Scientist: The target is a cupin from Mycolicibacterium: MPEVPPDPARTLFTDNPAIVDPHVTSIESFSRDADRLLVNFTAGTPDCFGVHPVTYETPDAVTVELRGGTPPESVGRMCIALAVHGTAEVALQAPLGSRQVLAVQ

The starting minibinder is: GGRRKIEKVTAIVKVKDESKVEEVKENVKKALKDEGLPSLSSHNEPFRIVIEVEGDVEKVKEKLSKIKDLEVLRMFLIEFEGDAETSRRVQ

All structures and binding effects here are computed, not measured.

In the first round, does E52H do anything to predicted binding? The binder's E52, on strand 3, hydrogen-bonds to target T58 and the backbone of D60, close to that aspartate's negative charge.

Colleague: Yes, it is predicted to weaken binding greatly. No reliable bound arrangement emerges. Histidine removes the charge repulsion, but its shorter, stiffer side chain may be unable to reproduce the hydrogen bonds.

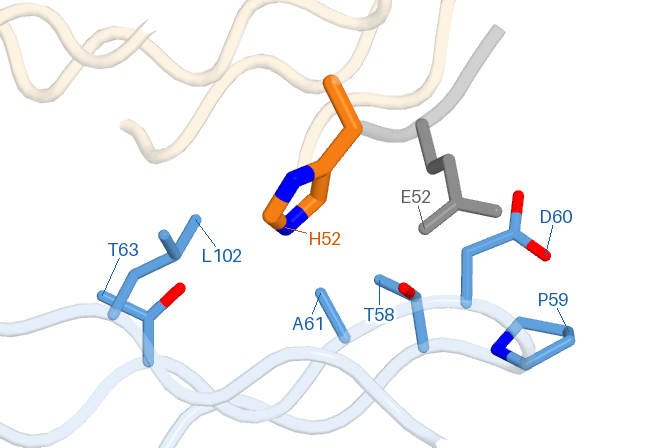
E52H is shown with the old side chain gray, the new one orange, and target residues, including T58, P59 and D60, blue. Throughout, dashed lines are the polar contacts of just the one model drawn; the text goes by what most predictions agree on, which may be fewer bonds.

Scientist: Binder S39, on strand 2, rests against target P59. Is S39F expected to keep, gain or lose binding?

Colleague: It is likely to gain, and becomes the incumbent. The ring contacts target T58 as well as P59, probably burying more nonpolar surface. Elsewhere, binder E45 gains a salt bridge to target R67.

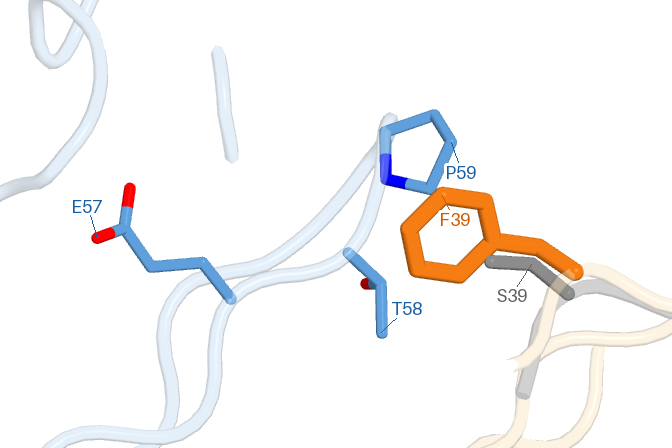
S39F is shown beside target E57, T58 and P59.

Scientist: Binder V50, on strand 3, sits against target Y56 and T58. Is V50F predicted to bind more weakly than the incumbent, or more strongly?

Colleague: Far more weakly, most likely. The binder's placement becomes uncertain, perhaps because the ring is too large for the space valine fills.

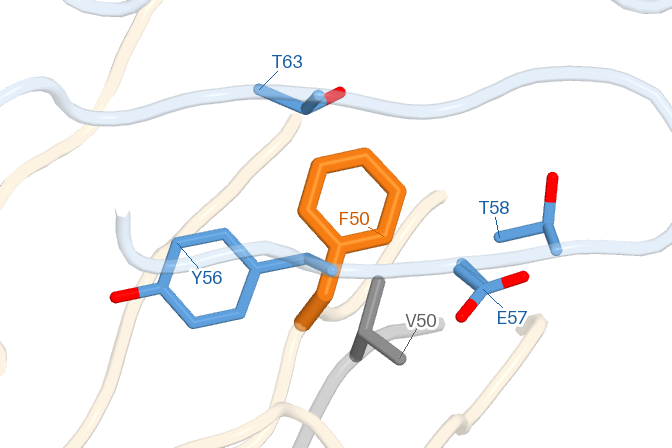
V50F is shown with target Y56, T58 and T63.

Scientist: Binder E85, on strand 5, touches target Q100. Does E85P cost us anything?

Colleague: Yes, a great deal of predicted binding. There is no dependable complex to inspect, but proline lacks a backbone NH and may distort the strand.

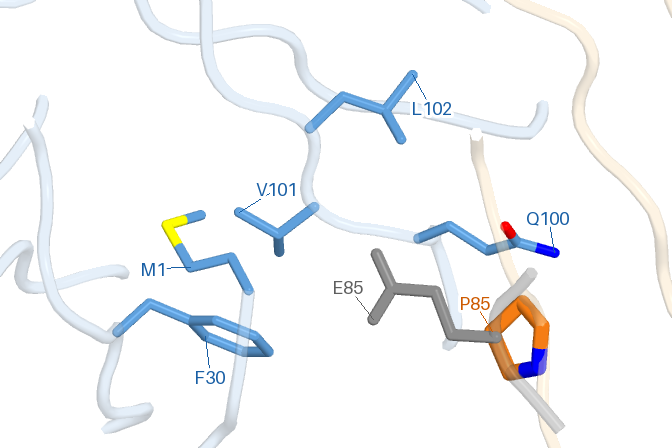
E85P is laid onto the earlier design's pose, near target Q100, V101 and L102.

Scientist: Back at the binder valine touching target Y56 and T58, does V50T reduce computed affinity?

Colleague: Yes, predicted affinity falls sharply, and no convincing complex forms. Threonine has nearly valine's shape, so the likely problem is burying a hydroxyl where a methyl belongs.

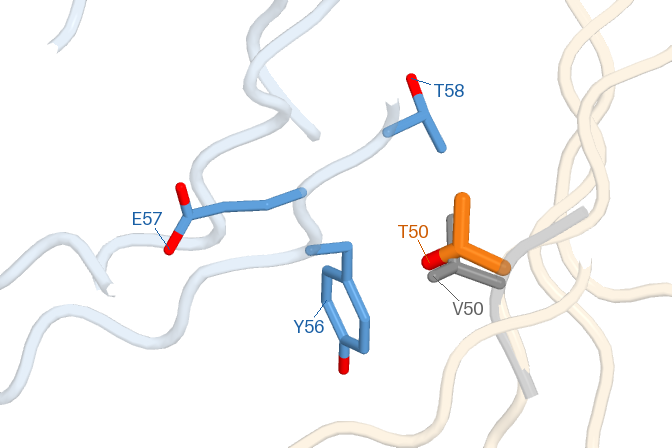
V50T is laid onto the earlier design's pose, near target Y56, E57 and T58.

Scientist: Does V50L, at that same contact, change predicted binding at all?

Colleague: Yes, modelled binding is much weaker, again with no settled placement. Leucine is nonpolar but longer and differently branched, suggesting that shape matters here too.

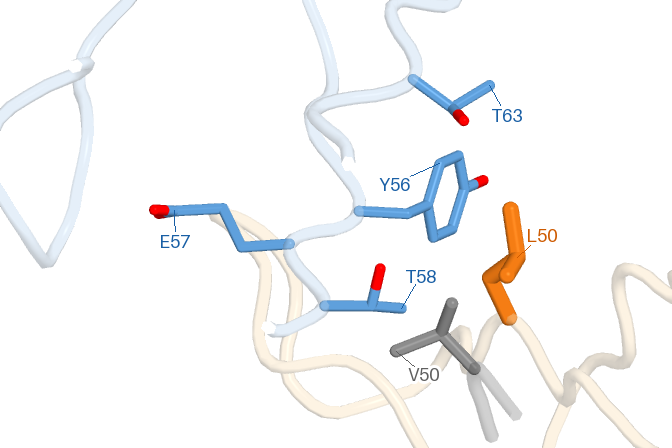
V50L is shown with target Y56, T58 and T63.

Scientist: Binder H43, in a loop, touches target Y56 and hydrogen-bonds to the backbone of T55. Is H43G expected to keep, gain or lose binding?

Colleague: It is likely to keep it, and the incumbent stays. Glycine makes no lasting target contact. Binder I78 also leaves target Q100, while binder R89 gains a hydrogen bond to the backbone of target Q105. The histidine's contacts seem dispensable, or their loss is offset.

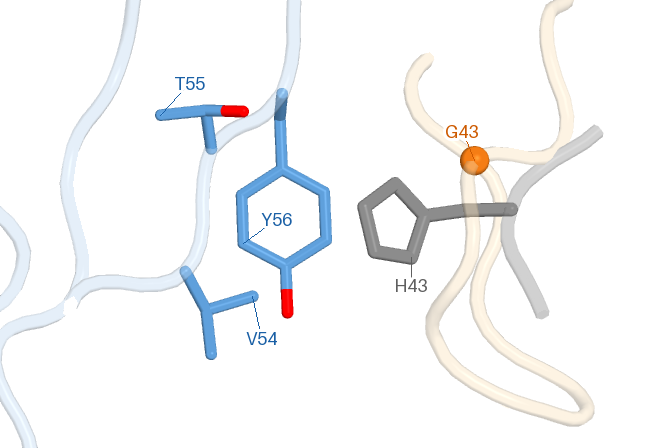
H43G is shown beside target V54, T55 and Y56.

Scientist: Binder T10, on strand 1, only grazes target T58 and L102. Would T10Y make modelled binding weaker or stronger?

Colleague: Much weaker, most likely. Tyrosine does press against target T58, A61 and L102. However, binder E45 loses its salt bridge to target R67, and binder R48 loses its hydrogen bond to target Y56 and salt bridge to E65. The bulky ring may wedge the surfaces apart.

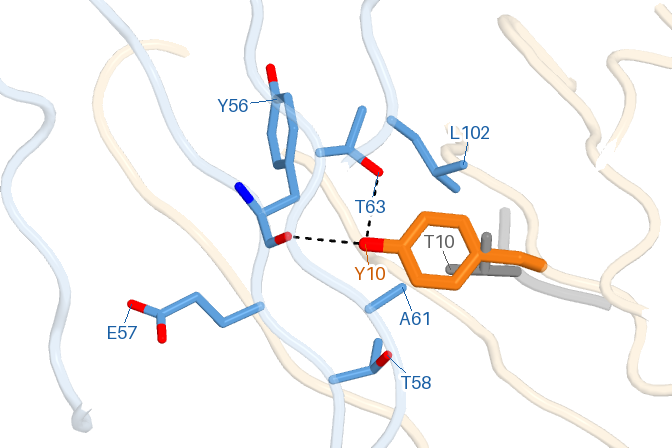
T10Y is shown with target T58, A61, T63 and L102.

Scientist: Binder F39 covers target T58 and P59. Is F39V expected to cost us binding?

Colleague: Yes, the predicted loss is large, with no trustworthy bound structure. Valine may be too short to cover that patch.

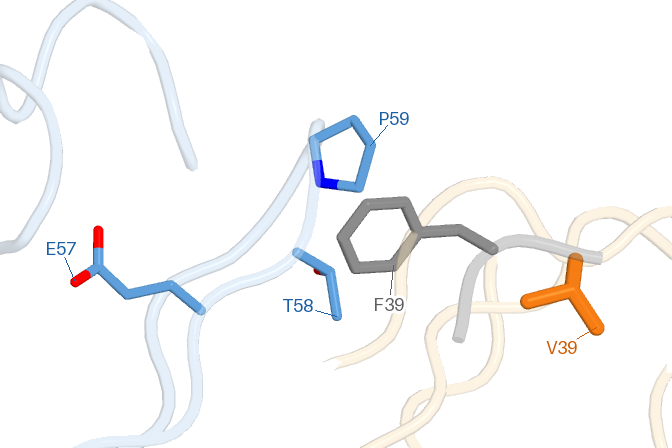
F39V is laid onto the earlier design's pose, near target E57, T58 and P59.

Scientist: Does replacing the same ring through F39K reduce modelled affinity?

Colleague: Yes, severely in the prediction, and the binder's position is again unclear. Despite the target's acidic residues nearby, a flexible, positive chain appears a poor substitute for a flat nonpolar face.

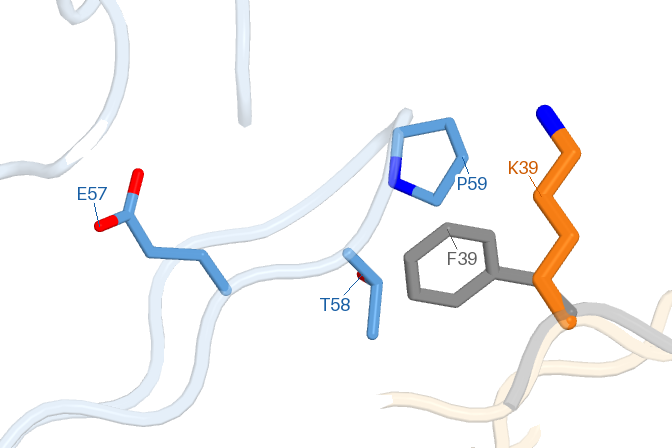
F39K is laid onto the earlier design's pose, near target E57, T58 and P59.

Scientist: Binder F47 lies in a loop with no stable target contact. Does F47G do anything?

Colleague: Yes, it strengthens predicted binding, and joins S39F in the incumbent. Glycine doesn't engage the target either, so the contacts don't explain the gain. The loop might simply turn more easily.

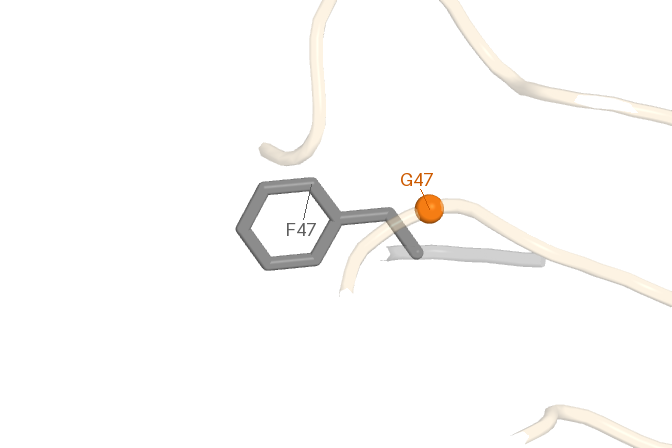
F47G is shown with no target residue close enough to draw.

Scientist: Binder T10 now brushes target T58, A61 and T63. Is T10V predicted to keep, gain or lose binding?

Colleague: It is likely to gain, and the mutation is carried forward. Valine nestles against target L102, and binder R74 gains a hydrogen bond to the backbone of target V104. Swapping hydroxyl for methyl probably suits the leucine without adding tyrosine's bulk.

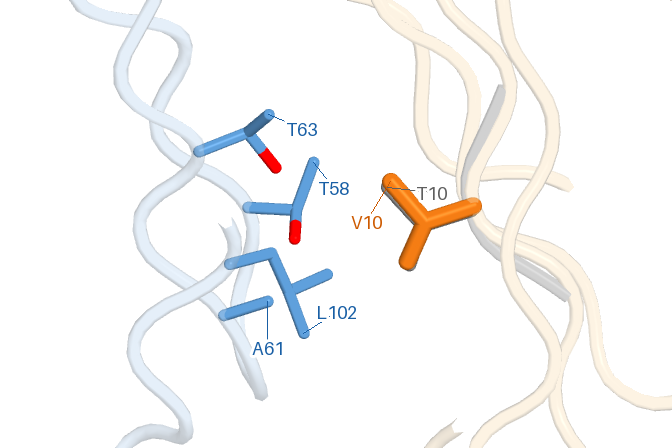
T10V is shown with target T58, A61, T63 and L102.

Scientist: Binder N27, on helix 1, has no persistent contact with the target. Is N27K expected to bind more weakly or more strongly?

Colleague: Probably neither, so the incumbent stands. Lysine also stays clear of the target, which may be why the added charge matters little.

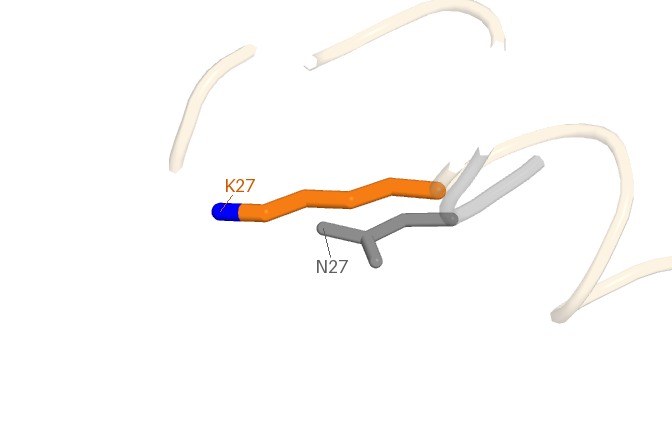
N27K is shown with no target residue close enough to draw.

Scientist: In the incumbent, binder E85 hydrogen-bonds to target Q100. Is there a cost to E85Y?

Colleague: Yes, computed binding drops. Tyrosine still hydrogen-bonds to target Q100 and also leans on it, so the contacts leave this loss unexplained.

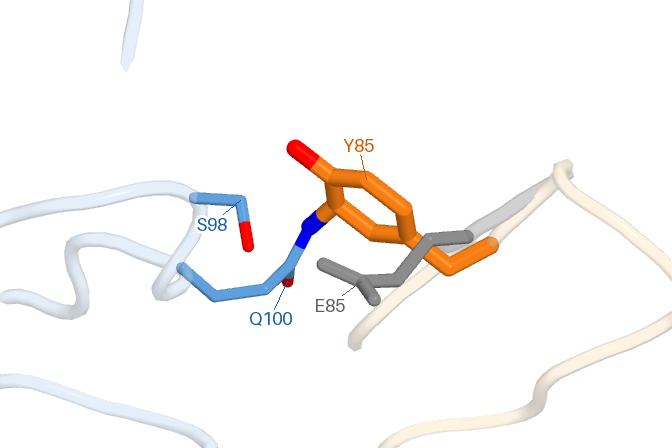
E85Y is shown beside target S98 and Q100.

Scientist: Returning to the binder's ring over target T58 and P59, does F39E reduce predicted affinity?

Colleague: Yes, it is expected to. Glutamate keeps contact with target P59 but loses T58, and its charge may be unwelcome near target E57.

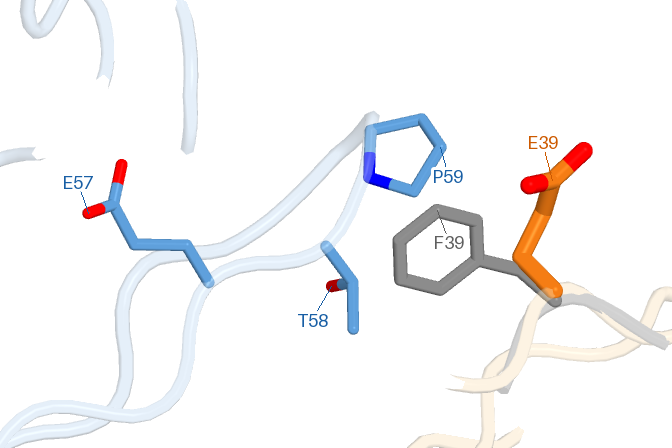
F39E is shown beside target E57, T58 and P59.

Scientist: Binder E52 lies against target T58, P59 and D60, hydrogen-bonding to T58 and the D60 backbone. Does E52Q affect computed binding at all?

Colleague: Not really; it is predicted to be neutral and isn't adopted. Glutamine preserves those contacts, adds a hydrogen bond to target D60 and removes the repulsion, with no evident benefit. Taken with histidine, this suggests that reach and hydrogen-bond geometry matter more than charge.

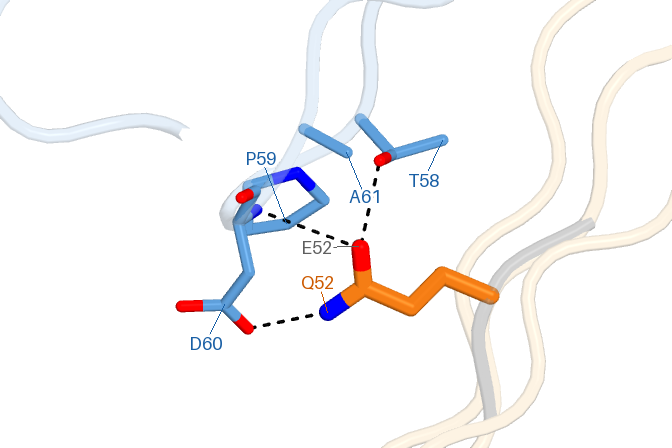
E52Q is shown with target T58, P59, D60 and A61.

Scientist: And at binder F39, still on target T58 and P59, is F39L expected to keep, gain or lose binding?

Colleague: It is predicted to lose binding. Leucine touches both residues, but binder E52 leaves target P59, binder F76 leaves target A103, and binder R74 loses its hydrogen bond to target V104. Binder R89 gains one to the backbone of target Q105. The smaller side chain may seat the whole binder differently.

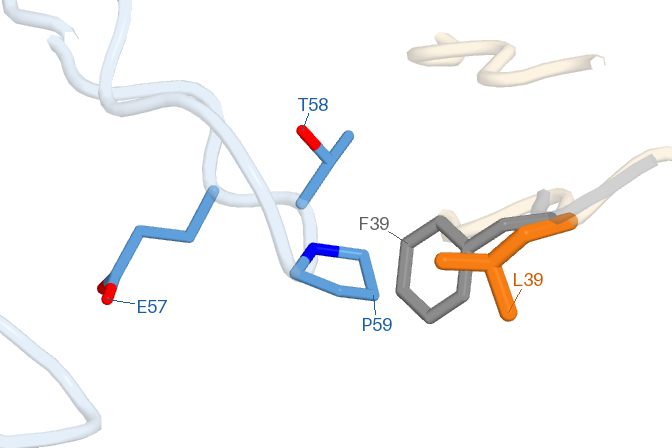
F39L is shown beside target E57, T58 and P59.

Scientist: Which design comes out best overall?

Colleague: The one carrying S39F, F47G and T10V, which is predicted to bind far better than the start and has a confidently modelled interface.

Its sequence is: GGRRKIEKVVAIVKVKDESKVEEVKENVKKALKDEGLPFLSSHNEPGRIVIEVEGDVEKVKEKLSKIKDLEVLRMFLIEFEGDAETSRRVQ

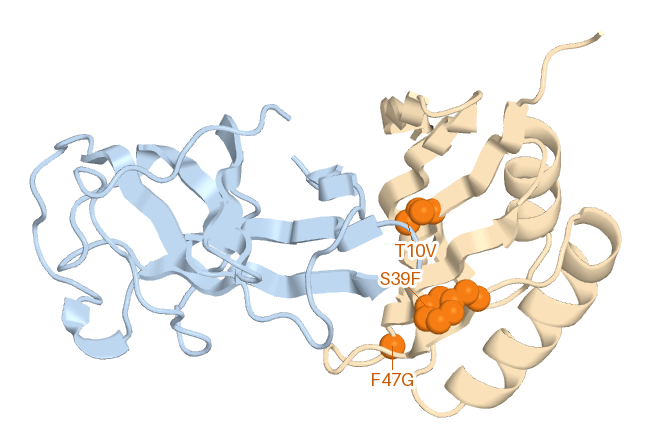
The final complex is shown with the target pale blue, the binder pale orange, and side chains that differ from the start as orange spheres.

Scientist: What does this target want from a binder?

Colleague: The predictions favor closely fitted nonpolar side chains on the binder's strands: phenylalanine at 39 over target T58 and P59, valine at 50 against target Y56 and T58, and valine at 10 against target L102. Binder position 52 takes glutamate or glutamine to hydrogen-bond with target T58 and D60, and glutamate is the best residue tried at 85, facing target Q100.

The modelled interface also has salt bridges from binder E45 and R48 to target R67 and E65 respectively, and binder F76 against target T63, L102 and A103, though no round tests these directly. In the binder's loops, glycine is favored at 47 and tolerated at 43.

The predictions argue against larger or polar residues at binder position 50, aliphatic or charged replacements at 39, tyrosine at 10, histidine at 52, and proline or tyrosine at 85. They favor a side chain that fits its spot while preserving the surrounding contacts over one that merely touches more of the target.